Target, an HPr family phosphocarrier protein from unclassified Cohnella: MQNQFVIQNLLGLHVRPAKAIVASASQFNCAIHLEKGGARFSAKSLIGVLSAGIKFGDTVTLIAEGEGEAEAMKTIGDLLASPIEENPAKKVQQP

Starting design, a nanobody numbered sequentially along the chain shown: QVQLQESGGGLVQAGGSLRLSCAASGNTSGISFSGWYRQAPGKEREFVAGIVDGIAMYADSVKGRFTISRDNAKNTVYLQMNSLKPEDTAVYYCAAFKRRIGQLYWGQGTQVTVSS

Every structure and outcome described here was computed, not measured: the effect of each substitution was inferred from how confidently a structure prediction model placed the binder against the target.

The first mutant scored was F97W+L104I, in CDR3. Verdict: a predicted loss. In the starting design, the binder's Phe97 packed on the target's Phe5, Val6, Gln8 and Ala81, and its Leu104 on the target's Gln4 and Val6. The model placed neither replacement with confidence. The larger Trp97 may have fitted this patch poorly, but the pair was not separated. The starting design remained the best design so far.

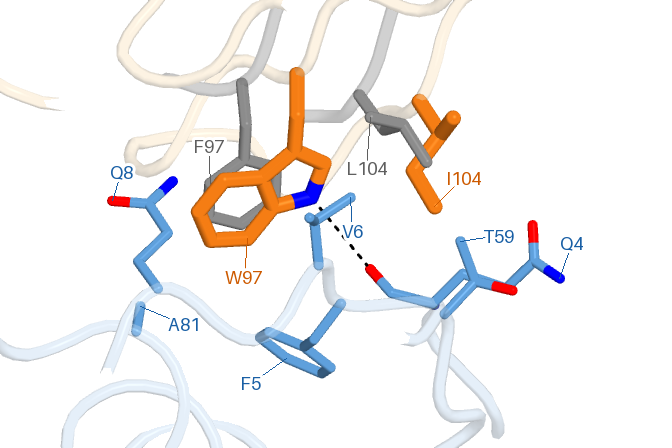
F97W+L104I near the target's Phe5, Val6, Gln8 and Ala81, with the old side chains in gray, the new ones in orange and the target's residues in blue. Only one of the repeated predictions is pictured each time, with dashes for its possible hydrogen bonds; a bond that most other predictions lack is treated as absent in the text.

The short version for F33H+R99L, made from the same starting design: much worse binding was expected. Phe33, in CDR1, had packed on the target's Val6, Gln8, Phe56 and Gly57; Arg99, in CDR3, had lain against its Ala81, Ser82 and Pro83. Neither new side chain received a dependable position. Histidine is more polar than phenylalanine, which probably suited the target's Val6 and Phe56 less well, though R99L may have contributed.

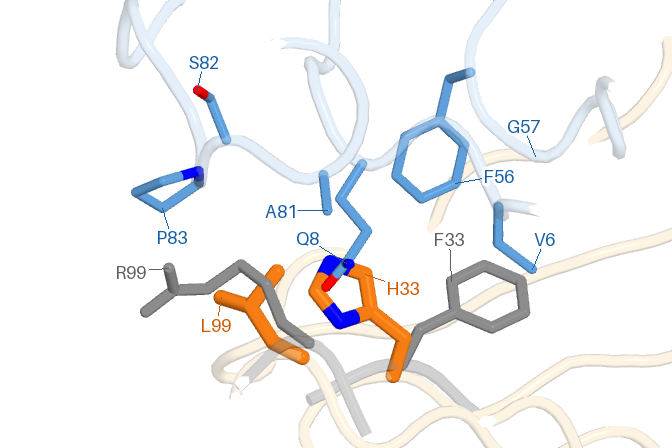
F33H+R99L laid onto the earlier design's pose, near the target's Val6, Phe56, Ala81 and Pro83.

The next mutant was D53F+L104F; relative to the best design so far, still the starting one, predicted binding deteriorated greatly. Asp53, in CDR2, had made only slight contact with the target's Ile84, whereas Leu104 had packed on its Gln4 and Val6. With the complex no longer confidently modelled, the new contacts could not be read. Phenylalanine's extra bulk at 104 was a possible cause, but so was the change at 53.

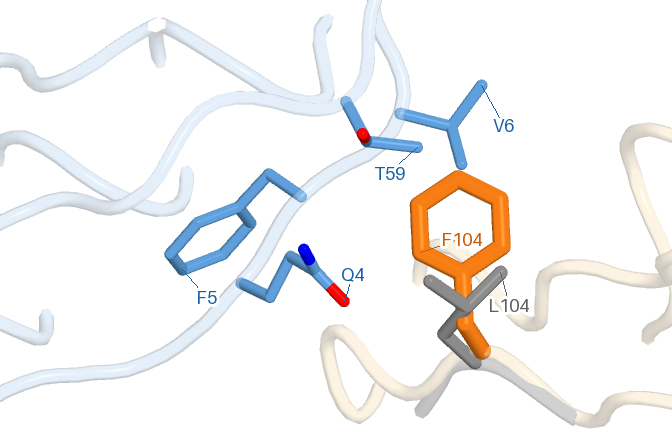
L104F laid onto the earlier design's pose, near the target's Gln4, Phe5, Val6 and Thr59.

F33L+I55V, compared with the unchanged best design so far, was predicted to be far worse. Phe33 gave up its aromatic ring, and Ile55, a CDR2 residue that had packed on the target's Leu10, became slightly smaller. The model settled on no reliable arrangement for either. Leucine kept the greasy character at 33 but not the flat ring, so the loss was consistent with a need for an aromatic side chain facing the target's Phe56.

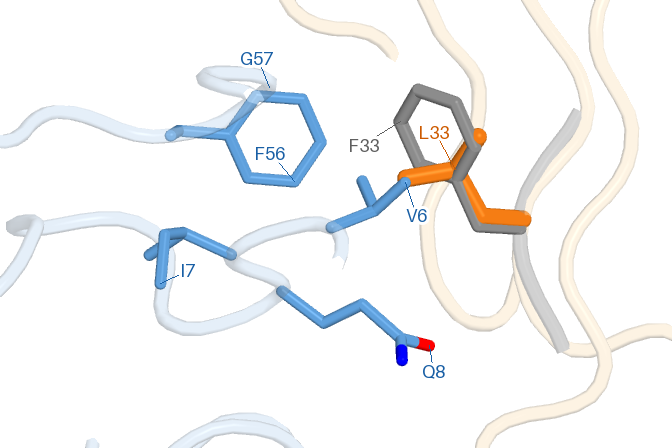
F33L laid onto the earlier design's pose, near the target's Val6, Gln8, Phe56 and Gly57.

For S32T+M57F, again built on the starting design, the predicted outcome was a loss of affinity. Ser32, in CDR1, had hydrogen-bonded to the target's Gln8, and Met57, in CDR2, had packed on its Leu10 and Phe56. Neither replacement was placed with any certainty. Both were chemically modest, threonine retaining the hydroxyl and phenylalanine the hydrophobic character, so the contacts did not explain the result.

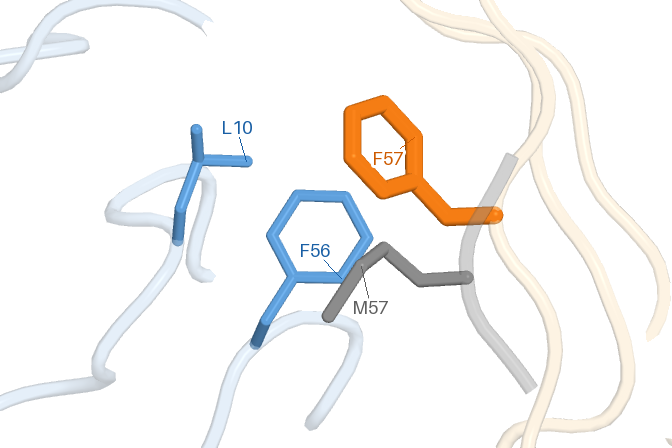
M57F near the target's Leu10 and Phe56.

With D53R+R100G applied to the starting design, binding was predicted to go up, and by a large margin. Arg53, in CDR2, made light contact with the target's Glu85, where Asp53 had only brushed Ile84. In CDR3, Arg100 had held no steady contact; Gly100 now lay near the target's Phe5 and Ala81. The neighboring Ile101 gained packing on the target's Asn3 and Met73, while Arg99 lost its packing on Ala81 and Pro83. Replacing a negative charge with a positive one near Glu85 was probably favorable, but the two substitutions were not tested apart. This mutant became the best design so far.

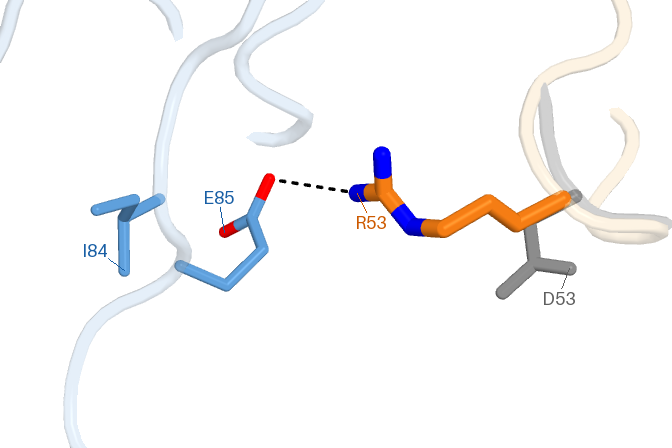
D53R near the target's Ile84 and Glu85.

Built on that new background, S32R+I101Y was scored next. Verdict: a predicted loss. Arg32 kept the hydrogen bond to the target's Gln8 and added packing on Gln8 and Pro83. Tyr101 still packed on the target's Asn3, Phe5 and Lys74, but Ile101's contacts with Met73 and Gly77 were gone. Elsewhere the binder's Val52, Met57 and Phe97 each lost a contact. The bulkier side chains may have disturbed these neighbors, so the local gains at 32 did not pay.

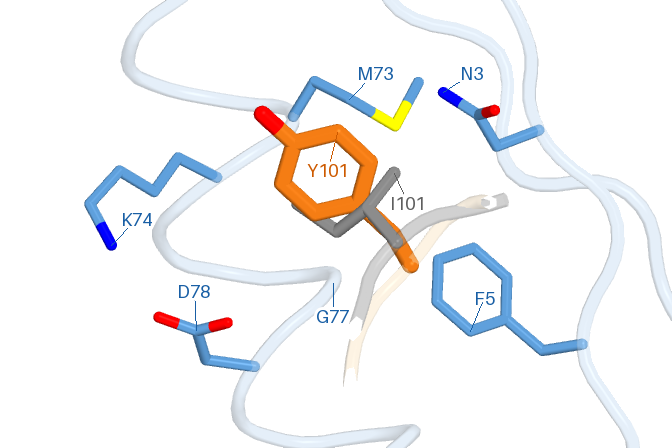
I101Y near the target's Asn3, Phe5, Met73, Lys74 and Gly77.

The short version for V52A+G54R, both in CDR2: much worse binding was expected than for the best design so far. Ala52 still packed on the target's Gln8 and Phe56, as Val52 had, and position 54 made no steady contact before or after. The whole pose shifted, however, and Ile101 lost its packing on the target's Asn3 and Met73. Alanine offers less hydrophobic surface than valine, a plausible part of the cause, though G54R was not excluded.

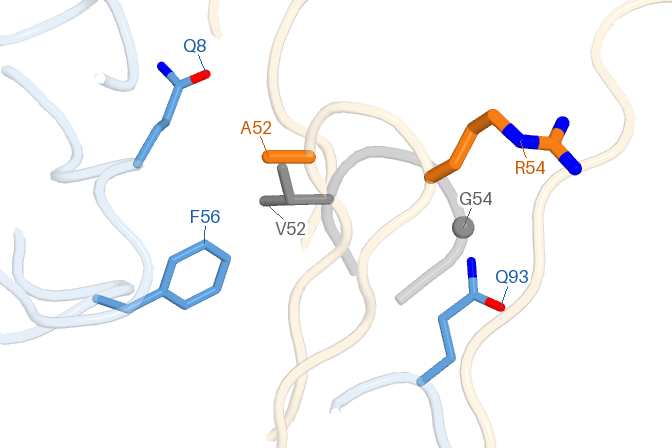
V52A+G54R near the target's Gln8, Phe56 and Gln93.

G50M+R53V came next, also in CDR2; relative to the best design so far, predicted binding deteriorated greatly. Gly50 had sat lightly against the target's Phe56, and Arg53 against its Glu85. The model could not fix either new side chain in place. Valine removed the positive charge near Glu85, and methionine put bulk where there had been none; either could have contributed.

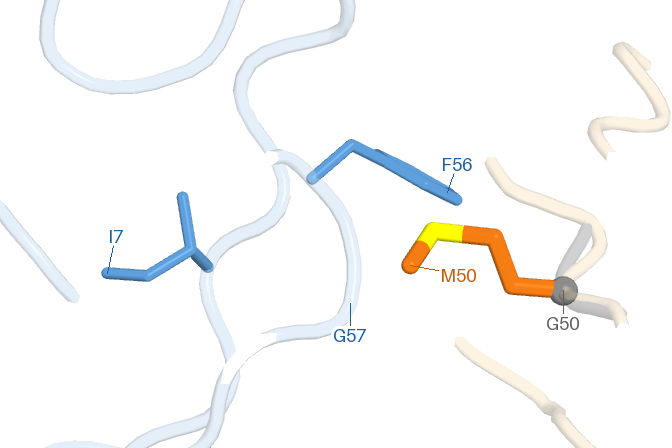
G50M laid onto the earlier design's pose, near the target's Ile7, Phe56 and Gly57.

G102F+L104F, two CDR3 substitutions, was predicted to be far worse than the best design so far. Gly102 had only grazed the target's Asn3, and Leu104 had made light contact with Gln4, Phe5, Val6 and Thr59. No trustworthy pose emerged. Two large rings so close together probably demanded more room than this part of the interface had; L104F had also accompanied a predicted loss earlier, beside a different partner.

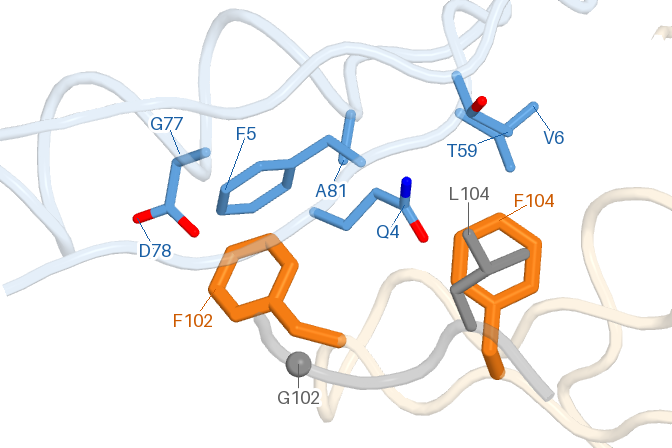
L104F+G102F near the target's Gln4, Phe5, Val6, Thr59 and Asp78.

For S32H+R53H, on the same background, the predicted outcome was a large loss of affinity. Ser32 had supplied the hydrogen bond to the target's Gln8, and Arg53 its light contact with Glu85. The placement of both histidines was too uncertain to interpret. Histidine carries a positive charge less reliably than arginine, which may have weakened the match to Glu85, but the pair left the contributions unresolved.

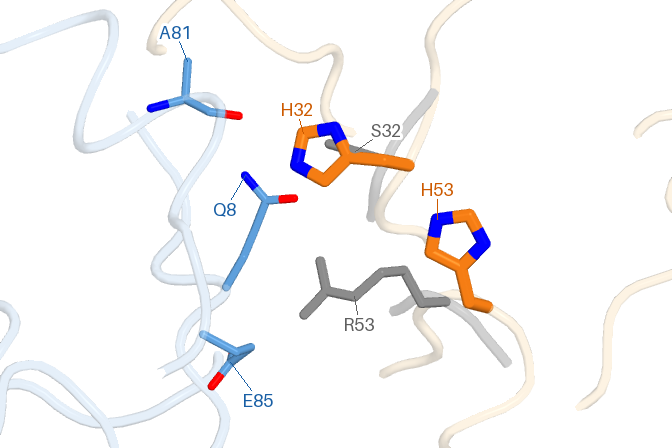
S32H+R53H laid onto the earlier design's pose, near the target's Gln8, Ala81 and Glu85.

With F97L+G100F applied to the best design so far, binding was predicted to go down sharply. Phe97 had packed on the target's Phe5, Val6 and Ala81, and Gly100 had lightly touched Phe5 and Ala81. In effect the aromatic ring moved from 97 to 100, and the model lost its confident pose. The result was consistent with a ring being wanted at 97 and little bulk at 100.

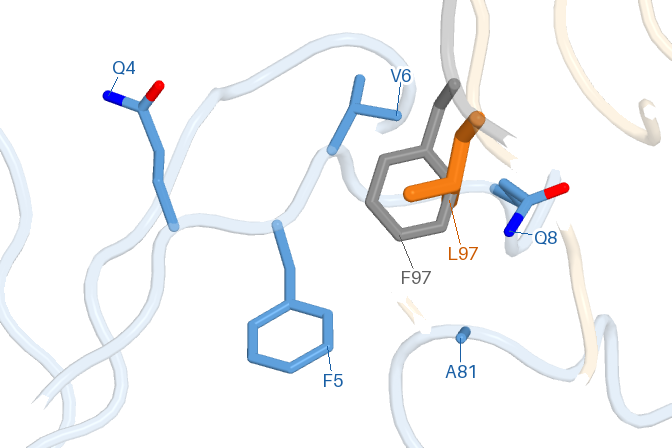
F97L near the target's Phe5, Val6, Gln8 and Ala81.

I55L+I101M was scored against the same design. Verdict: a predicted loss. Leu55 made only slight contact with the target's Leu10 and Pro88, where Ile55 had packed on Leu10. Met101 kept a faint contact with the target's Asn3, whereas Ile101 had packed on Asn3, Phe5, Met73, Lys74 and Gly77. Though all four side chains are hydrophobic, the replacements evidently filled these sites less well.

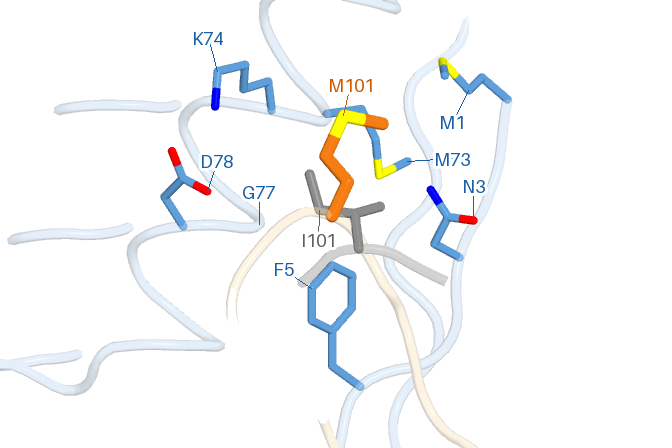
I101M near the target's Asn3, Phe5, Met73, Lys74 and Gly77.

The short version for S32A+F33L, both in CDR1: much worse binding was expected than for the best design so far. Alanine could not reproduce the side-chain hydrogen bond from Ser32 to the target's Gln8, and leucine lacked the ring that Phe33 had packed on Val6, Gln8 and Phe56. The new pose was not dependable. F33L had now accompanied two large predicted losses, each time with a different partner.

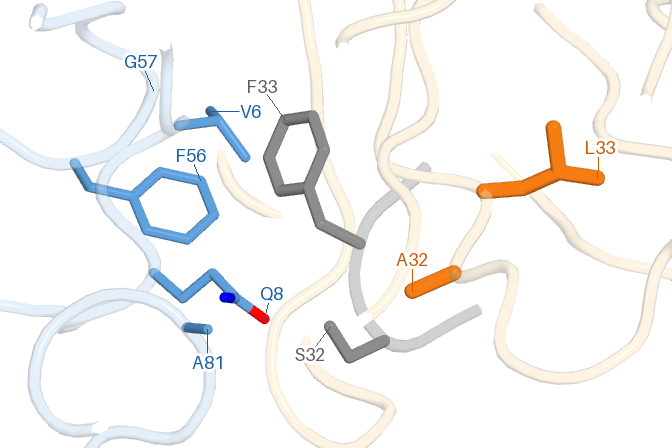
F33L+S32A laid onto the earlier design's pose, near the target's Val6, Gln8, Phe56 and Gly57.

M57R+F97Y was the next mutant; relative to the best design so far, predicted binding deteriorated. Arg57 still packed on the target's Leu10 and Phe56, and Tyr97 on its Phe5, Val6 and Ala81, just as their predecessors had. Only Ile101 lost contacts, with Asn3 and Met73. Tyrosine's added hydroxyl may have sat poorly in a hydrophobic patch, but the local contacts did not show it.

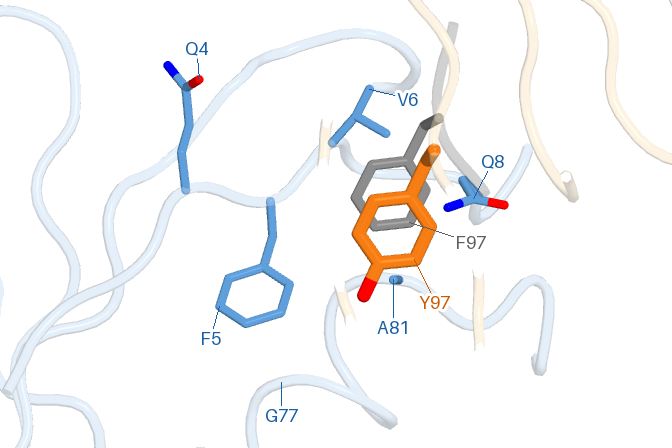
F97Y near the target's Phe5, Val6, Gln8 and Ala81.

M57R+G102N, on the same background, was predicted to be far better than the best design so far. Arg57 again packed on the target's Leu10 and Phe56. Asn102 formed a hydrogen bond through its backbone to the target's Asn3 and another through its side chain to Asp78, and it packed on Phe5. Arg99 regained packing on Ala81, and Trp106 gained a hydrogen bond to Gln4, while Ile101 lost Asn3 and Met73. The polar asparagine probably suited Asp78, though M57R was not isolated from it. This mutant became the best design so far.

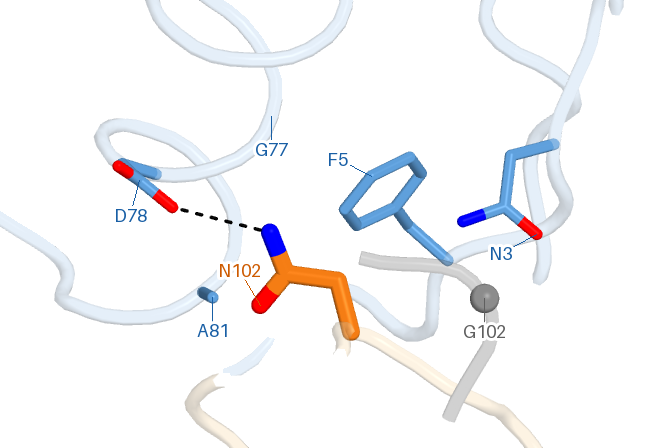
G102N with the old binder laid onto the new pose, near the target's Asn3, Phe5, Gly77 and Asp78.

For I55Y+F97N, made from this newest design, the predicted outcome was a large loss of affinity. Tyr55 kept packing on the target's Leu10 and added Pro88. Asn97, however, packed only on Gln8, giving up Phe5, Val6 and Ala81. Val52, Arg99 and Asn102 each lost a contact as well, the last its hydrogen bond to Asp78. A small polar side chain was probably a poor substitute for phenylalanine against that hydrophobic patch.

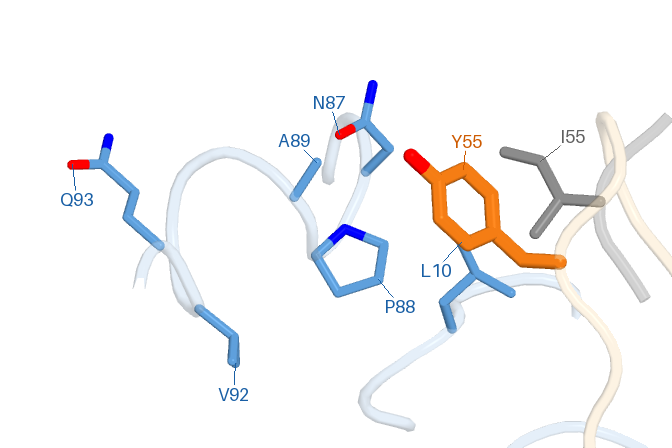
I55Y near the target's Leu10, Pro88, Ala89 and Val92.

The overall best was therefore the design carrying D53R, R100G, M57R and G102N, predicted to be far better than the start: QVQLQESGGGLVQAGGSLRLSCAASGNTSGISFSGWYRQAPGKEREFVAGIVRGIARYADSVKGRFTISRDNAKNTVYLQMNSLKPEDTAVYYCAAFKRGINQLYWGQGTQVTVSS

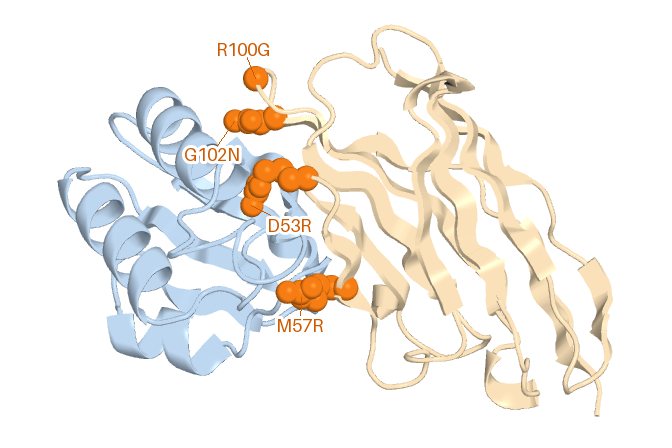
The whole final complex, with the target in pale blue, the binder in pale orange and the side chains that differ from the start as orange spheres.

For this target, the predictions favor a hydrophobic core on the binder with polar and charged residues around it. Phenylalanine is favored at 33, against the target's Val6, Gln8, Phe56 and Gly57, and at 97, against its Phe5, Val6 and Ala81; every replacement tried at either position accompanied a predicted loss, even tyrosine at 97. Leucine at 104, valine at 52 and isoleucine at 55 also appear best kept, though each was tested only alongside another change. The framework's Tyr37, Phe47 and Trp106 support this core and were never varied.

Around it, serine at 32 is favored for its hydrogen bond to the target's Gln8, and arginine at 53 for its charge near Glu85. Asparagine at 102 is favored for its bonds to Asn3 and Asp78. Arginine at 57 is tolerable at least, having appeared in one predicted loss and one large predicted gain. Glycine seems suitable at 100. The predictions advise against phenylalanine at 100, 102 or 104 and against polar replacements for the core phenylalanines. Because substitutions always came in pairs, each of these preferences remains provisional until tested singly.